This site asks a binder to handle charge and grease at once. The target is a bacterial HTH arsR-type domain-containing protein, and the surface in question is mostly β-strand, with small hydrophobic side chains interspersed among histidines, arginines and acidic residues. Covering the nonpolar parts of such a surface tends to strip water from their polar neighbors, which then need new partners.

Target sequence: MSNTPERELAGVFAALGDTTRLALITRLLAAGALTATALSEGQAITRQAIVKHLQVLVSARLVVHERHGKEVLYAVDPRRLEEARAFLTAIAEGWDKALGRLKSLVEAP

Starting nanobody: QLQLVESGGGLVQAGGSMRLSCAASRNIIVYSVGWHRQAPGKQRELVAKIFARSTSYADSVKGRFTISRDNTKNTVYLQMNSLKVEDTAVYYCAARRNEDDPYYWGQGTQVTVSS

The two are predicted to dock like this:
């Protein structure tokens, strides 16, 4: 079942709309790849809860994973983040154009 | 659709070295990429794998084979040193995004190690 570009992108922002998941993304980008065990070290949140958060990120295609021995390594997909960035840029440009049209109407001779 | 093309195979004497290349049709930075080999009459086996910055190797090739990636060329390499007759096989490049995804496979390249 195919999704519309808006539905897919909404899923990305929904996945990013959580303080834990934002922290996970930040740590994965800095390290390159980490296991759920490594992500849970020194944290109040359990490893199992970390895995659930990672699965949300995988479902949104923000994170990819591969087996490494008995554990799984997770890494961020930078292309998916770039799509979200491009969308926000497009919105900002559309807003700037709307403001420019309003200025033109107000300042017309 | 990801396409993979292996090259660099051929005939080499035991103790020699050879480098295989796997050229991808698109950026593969997020893919898990591996080299598999299949000797006559045997099952295909994983030899080396790279994902992000992590690598893993089959015990039979550790210390002799090195997998590496050049993301600017969308290419993964297998450097094979101290080759043995037992390394004779068709070597296949395989890639996938997630561990549950099916692999994309190359056509394979023959490596023959003579004594």
């Amino acid at each position: 079942m195919s999704n519309t570009p808006e539905r897919e992108l909404a899923g990305v922002f929904a996945a990013l709309g959580d303080t834990t998941r934002l922290a996970l993304i930040t740590r994965l980008l800095a390290a390159g790849a980490l296991t759920a065990t490594a992500l849970s070290e020194g944290q109040a949140i359990t490893r199992q809860a970390i895995v659930k958060h990672l699965q949300v990120l995988v479902s949104a295609r923000l994170v990819v994973h591969e087996r490494h021995g008995k554990e799984v390594l997770y890494a961020v997909d930078p292309r998916r983040l770039e799509e979200a960035r491009a969308f926000l840029t497009a919105i900002a440009e559309g807003w700037d154009k709307a403001l420019g049209r309003l200025k033109s109407l107000v300042e017309a001779p | 659709q990801l396409q993979l093309v292996e090259s660099g195979g051929g005939l080499v004497q035991a103790g020699g070295s050879m480098r295989l290349s796997c050229a991808a049709s698109r950026n593969i930075i997020v893919y898990s990429v591996g080299w598999h080999r299949q000797a006559p009459g045997k099952q295909r086996e994983l030899v080396a794998k790279i994902f992000a910055r992590s690598t893993s190797y089959a015990d039979s090739v550790k210390g002799r084979f090195t997998i590496s990636r050049d993301n600017t060329k969308n290419t993964v390499y297998l450097q094979m040193n101290s080759l043995k007759v037992e390394d004779t096989a068709v070597y296949y490049c395989a890639a996938r995004r997630n561990e549950d995804d099916p692999y994309y496979w190359g056509q394979g390249t023959q490596v023959t190690v003579s004594s």

All structures and outcomes here came from computation, and none was measured in an experiment. Residues are numbered sequentially along each chain, without an antibody numbering scheme. Every swap was made in the binder, starting from the best design so far, which I call the reference.

### Step 1: S54Y/E99M

The starting nanobody could not be placed reliably on the target, so Ser54 in CDR2 and Glu99 in CDR3 had no assignable contacts. Predicted binding was greatly improved by the swaps, and this design became the reference. Tyr54 lay against target Ala33, His68 and Leu73. Met99 made a backbone-to-backbone hydrogen bond with target His65 and contacted His65, Glu66, Arg67 and Val72. Both probably helped by burying nonpolar surface, though their shares cannot be separated.

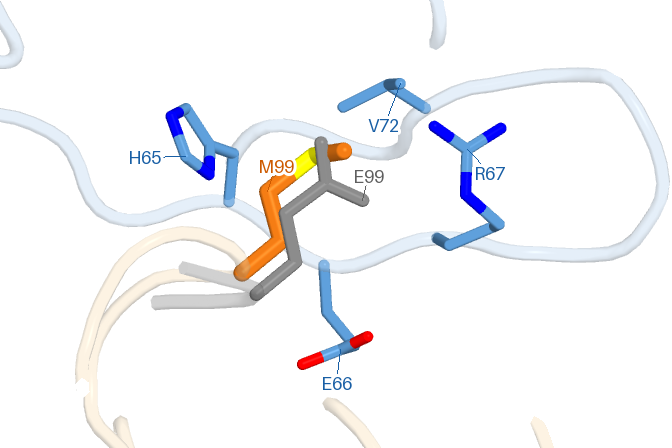
E99M is shown with the old side chain in gray, the new one in orange, and target His65, Glu66, Arg67 and Val72 in blue. Here and below, any dashes link polar atoms that lie close in one sampled model; only those that persist from model to model count as bonds in the text.

### Step 2: R97Y/M99E

Arg97 in CDR3 touched target Val64 and formed a salt bridge with Asp77, close to the target's similarly charged Arg61 and Arg79. Met99 covered target His65 through Arg67, plus Val72. The calculation strongly disfavored the pair. Tyr97 hydrogen-bonded to target Asp77, and Glu99 gained a salt bridge with target Arg67 but lost Val72. Binder Asn98 also stopped resting against target His65. An exposed salt bridge may have been poor compensation for methionine's nonpolar contact.

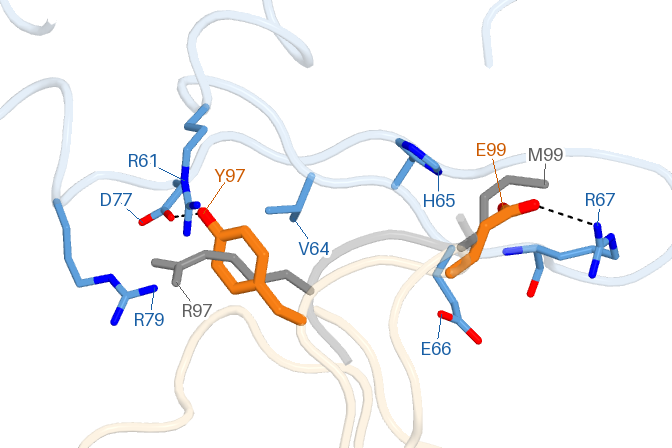
R97Y/M99E is shown with target Arg61, Val64, His65, Arg67, Val72 and Asp77.

### Step 3: K49H/F51N

In CDR2, Lys49 formed a salt bridge with target Glu66 and a hydrogen bond to the Arg67 backbone. Phe51 sat on target Val64, His65, Glu66, Leu73 and Ala75. The variant was predicted to bind far more weakly, with no dependable binding mode. Histidine is shorter than lysine and mostly neutral, and asparagine cannot cover a hydrophobic patch as a phenyl ring does, so either swap could have been responsible.

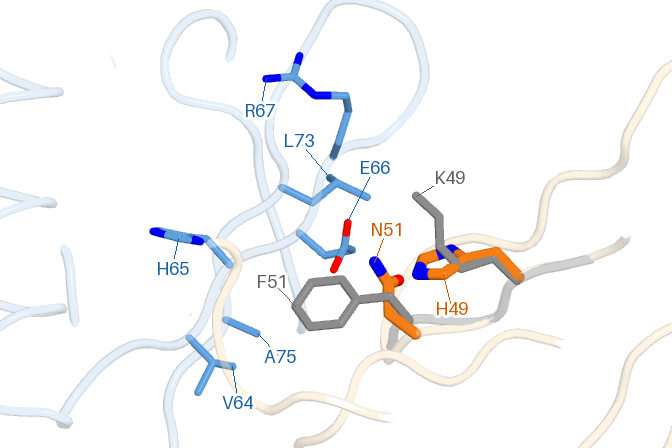
K49H/F51N is laid onto the reference pose beside target Val64, Glu66, Arg67, Leu73 and Ala75.

### Step 4: S32R/F51R

Ser32 in CDR1 hydrogen-bonded to target Glu66, which Phe51 also touched. Predicted binding was sharply reduced, and the nanobody's placement became uncertain. Arginine near a glutamate can look attractive, but two long, charged side chains probably fit badly where a small hydroxyl and a flat, nonpolar ring had been.

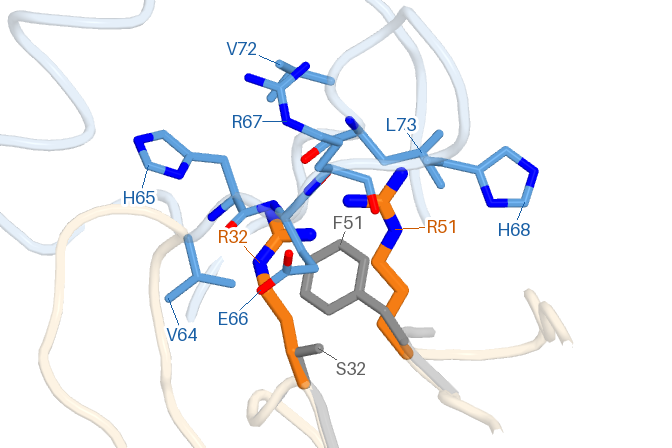
S32R/F51R is overlaid on the reference pose with target Val64 through His68, Val72 and Leu73.

### Step 5: N27Q/R96S

Asn27 in CDR1 only grazed target Arg79, whereas Arg96 in CDR3 made a salt bridge with target Glu66. These swaps were predicted to destabilize the complex severely, leaving no trustworthy structure. Losing the salt bridge is the likelier cause, since the other swap was conservative and peripheral.

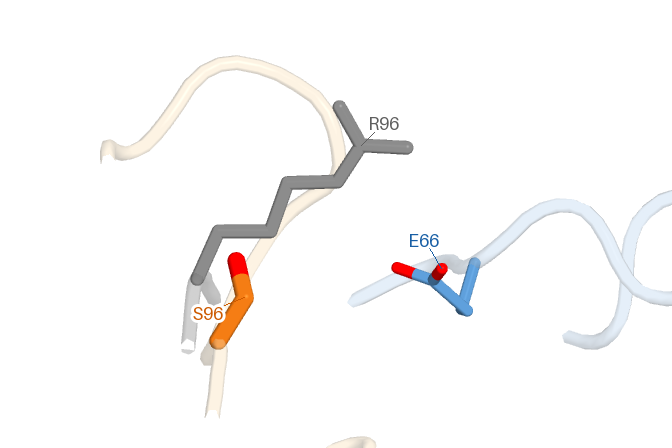
R96S is shown beside target Glu66.

### Step 6: M99V/D100N

Met99 reached across to target Val72, while its CDR3 neighbor Asp100 just brushed target His65. Predicted binding was reduced. Val99 kept the backbone hydrogen bonding to target His65 but no longer reached Val72, and Asn100 had no lasting contact. As in step 2, this suggests that a long nonpolar side chain suits position 99, although removing the neighboring charge may also have mattered.

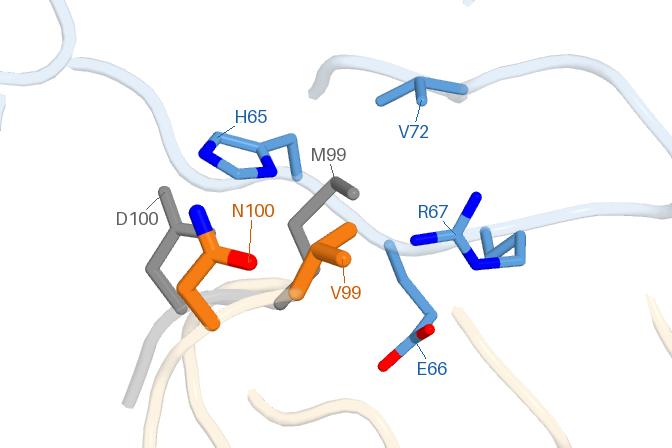
M99V/D100N is shown with target His65, Glu66, Arg67 and Val72.

### Step 7: S32R/N98Y

Ser32 hydrogen-bonded to target Glu66, and Asn98 in CDR3 to the backbone of target His65. The variant was heavily disfavored by the calculation and could not be positioned with confidence. Both swaps put bulk where compact polar residues met the strand, so crowding is a plausible explanation.

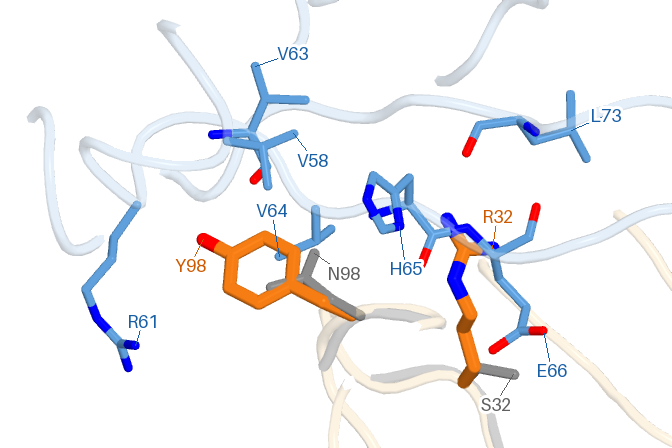
S32R/N98Y is superimposed on the reference pose near target Arg61, Val64, His65 and Glu66.

### Step 8: A52I/R97F

Ala52 in CDR2 made only glancing contact with target Ala33, and Arg97 was paired with target Asp77. The resulting design was predicted to bind more weakly. Ile52 met target Ala75, and Phe97 lay against target Arg61, Val64 and Asp77. The ring offered that aspartate no polar partner, which may have outweighed the added packing.

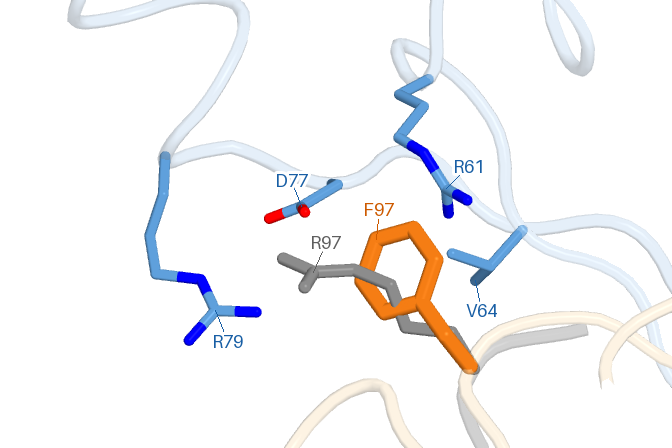
R97F is shown among target Arg61, Val64, Asp77 and Arg79.

### Step 9: S56D/R97Y

Ser56 in CDR2 had no persistent target contact, while Arg97 held its salt bridge near two target arginines. The calculation favored this pair, and both swaps entered the reference. Asp56 touched and hydrogen-bonded to target His68. Tyr97 covered the same residues as phenylalanine had, adding hydrogen bonds to target Asp77 and the Arg61 backbone. Binder Lys49 lost its packing against target Glu66.

Tyrosine plausibly relieved charge repulsion while still satisfying the aspartate. Its presence here points toward M99E as the liability in step 2, though the present gain could also have come from Asp56.

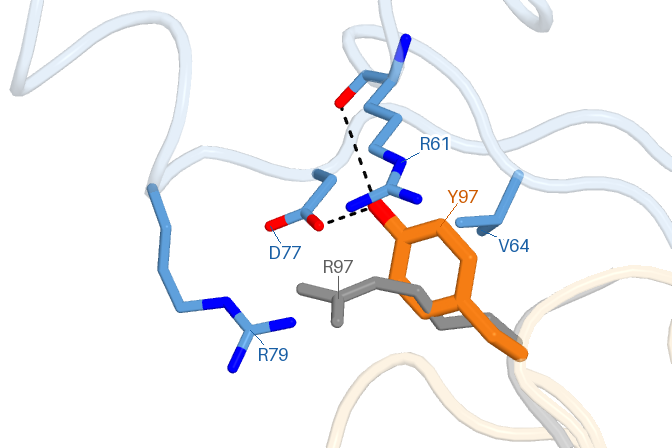
R97Y is shown among target Arg61, Val64, Asp77 and Arg79.

### Step 10: F51Y/Y54V

Phe51 occupied the patch around target Val64, Leu73 and Ala75, and Tyr54 spanned target Ala33, His68 and Leu73. Predicted binding fell steeply. Tyr51 hydrogen-bonded to the target backbone at Val64, His65 and Leu73 but lost Ala75, while Val54 lost target Ala33. The new bonds may not have repaid the cost of burying a hydroxyl, and valine offered less surface than the ring it replaced.

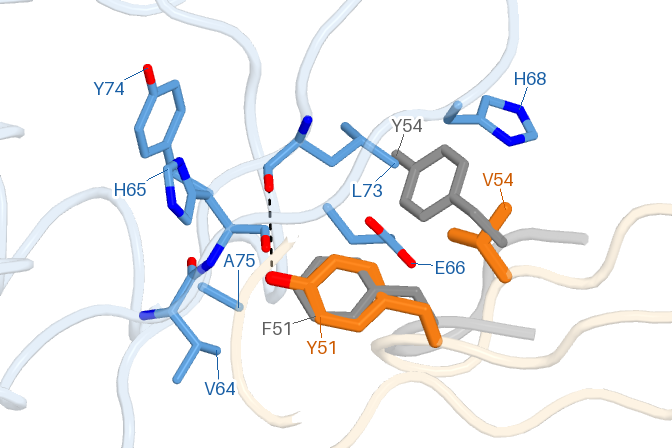
F51Y/Y54V is shown with target Val64, His65, His68, Leu73 and Ala75.

### Step 11: F51L/Y97R

Phe51 lay across the target's strands, and Tyr97 linked target Arg61 and Asp77. The swaps were predicted to destabilize the complex greatly, and no reliable arrangement emerged. Arg97 had been compatible with a defined complex earlier, which casts suspicion on leucine as a substitute for the ring. Renewed charge repulsion may have added to the loss.

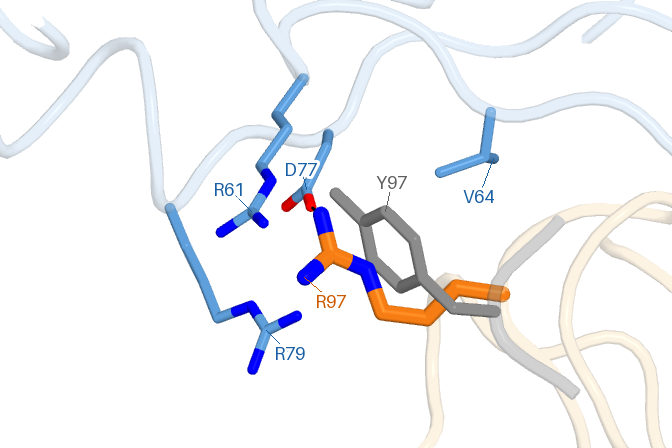
Y97R is shown with target Arg61, Val64, Asp77 and Arg79.

### Step 12: Y54W/R96G

Tyr54 rested against target Ala33, His68 and Leu73, and Arg96 paired with target Glu66. Much weaker binding was predicted, without a settled orientation. This echoed step 5, where Arg96 was also removed, although glycine's flexibility or tryptophan's bulk could have contributed.

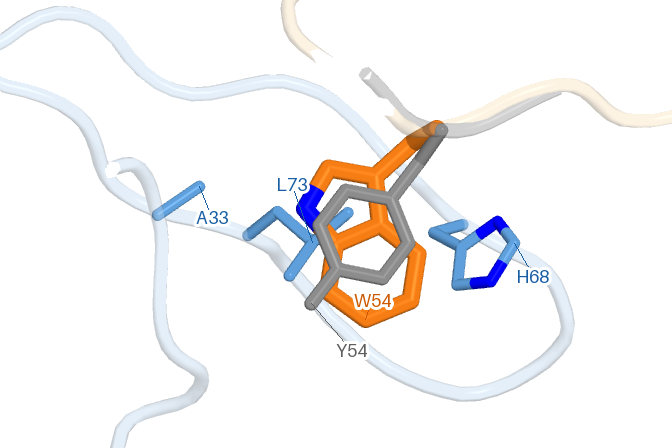
Y54W is laid onto the reference pose beside target Ala33, His68 and Leu73.

### Step 13: V30E/Y97W

Val30 in CDR1 touched target Asp77, to which Tyr97 was hydrogen-bonded. The calculation strongly disfavored the variant. Glu30 contacted target Asp77 and Pro78, bringing two negative charges together. Trp97 kept the tyrosine's packing partners but lost its hydrogen bonds. Both changes probably made the aspartate's surroundings less hospitable.

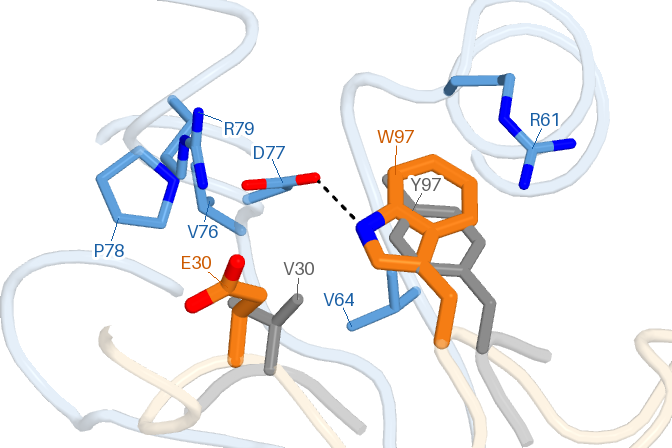
V30E/Y97W is shown with target Arg61, Val64, Asp77 and Pro78.

### Step 14: V30L/Y103Q

Val30 sat against target Asp77, while Tyr103 in CDR3 had no consistent contact with the target. Predicted binding was greatly reduced. Leu30 reached target Pro78 as well as Asp77, Gln103 stayed off the interface, and binder Lys49 regained its packing with target Glu66. These contacts do not explain the loss.

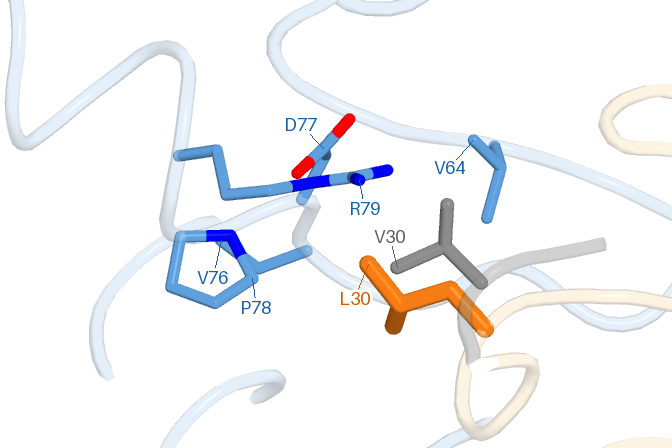
V30L is shown near target Val64, Val76, Asp77, Pro78 and Arg79.

### Step 15: R53W/D56N

Arg53 in CDR2 skimmed target Ala31, and Asp56 hydrogen-bonded to target His68. This design was predicted to bind much more weakly. Trp53 found no stable partner, and Asn56 kept only marginal contact with target His68 and Gly69. The carboxylate may therefore have been important, though an uncovered tryptophan could have carried its own cost.

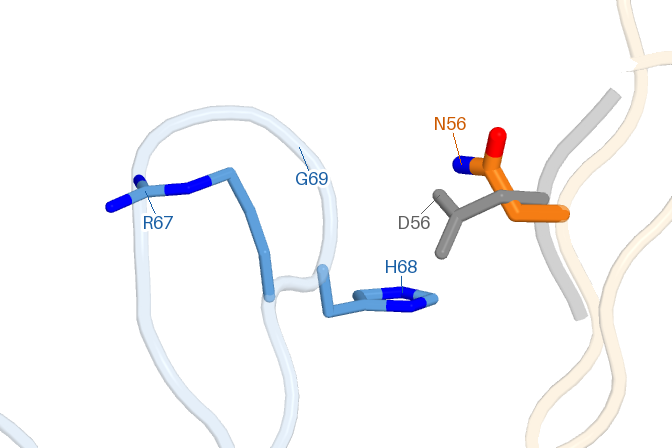
D56N is shown beside target Arg67, His68 and Gly69.

### Step 16: F51N/Y97Q

Phe51 and Tyr97 both touched target Val64, extending toward target Leu73 and Asp77, respectively. A large destabilization of the complex was predicted, and the binding geometry was left unresolved. Exchanging both rings for polar amides probably removed too much nonpolar contact.

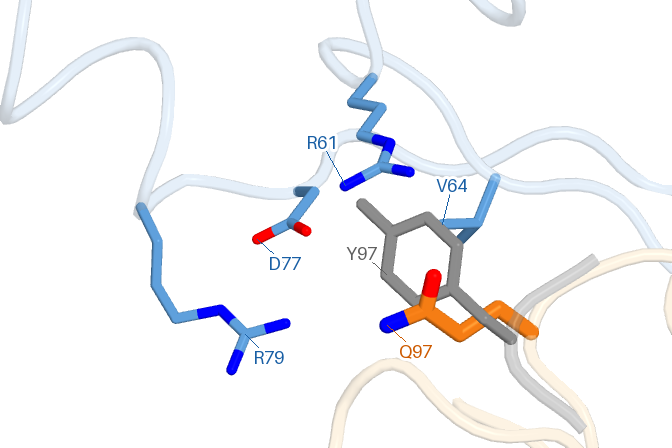
Y97Q is overlaid on the reference pose with target Arg61, Val64, Asp77 and Arg79.

### Step 17: A52R/N98D

Ala52 scarcely reached target Ala33. Asn98 lay against target Val64 and His65, hydrogen-bonding to the latter's backbone. The variant was predicted to bind more tightly and became the reference. Arg52 contacted target Ala75 and hydrogen-bonded to the Val76 backbone, while Asp98 bonded to both the backbone and side chain of target His65. Elsewhere, binder Asp101 gained a salt bridge with target Arg61 and Met99 picked up packing with target Arg67, while Phe51 lost touch with target His65. The added polar links likely account for the gain, but neither swap was tested alone.

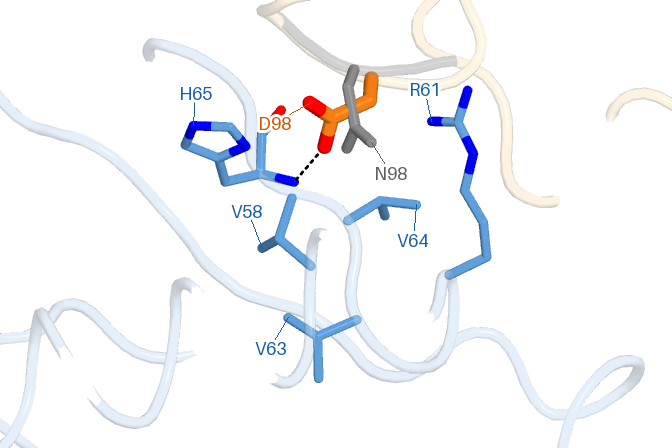
N98D is shown with target Val58, Arg61, Val63, Val64 and His65.

### The resulting design

The best design overall carried A52R/S54Y/S56D/R97Y/N98D/E99M. It had a confidently modelled interface and was predicted to bind far more tightly than the starting nanobody.

Final sequence: QLQLVESGGGLVQAGGSMRLSCAASRNIIVYSVGWHRQAPGKQRELVAKIFRRYTDYADSVKGRFTISRDNTKNTVYLQMNSLKVEDTAVYYCAARYDMDDPYYWGQGTQVTVSS

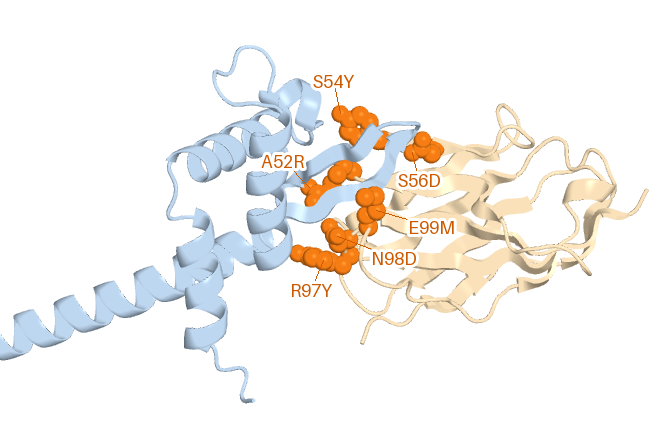
The final complex is shown with the target in pale blue, the binder in pale orange, and side chains that differ from the start as orange spheres.

### What this target wants from a binder

Since swaps always came in pairs, preferences at single positions remain inferences. The predictions favor nonpolar cover over the strands: Phe51 on target Val64 and Ala75, Tyr54 on target His68 and Leu73, and a long Met99 that reaches target Val72 while its backbone pairs with His65. At binder position 97 they favor tyrosine, which combines a ring with hydrogen bonds to target Asp77 and the Arg61 backbone.

Around that core, they favor well-matched polar partners. Binder Ser32, Lys49 and Arg96 surround target Glu66, and binder Asp56 and Asp98 engage target His68 and His65. At the edges, binder Arg52 reaches the target's Val76 backbone, and binder Asp101 pairs with target Arg61.

The predictions argue against replacing Phe51, even conservatively, removing the positive charges near target Glu66, or putting bulky residues at binder positions 32 and 98. They also disfavored designs with a short or acidic side chain at position 99, or an acid at position 30 beside target Asp77.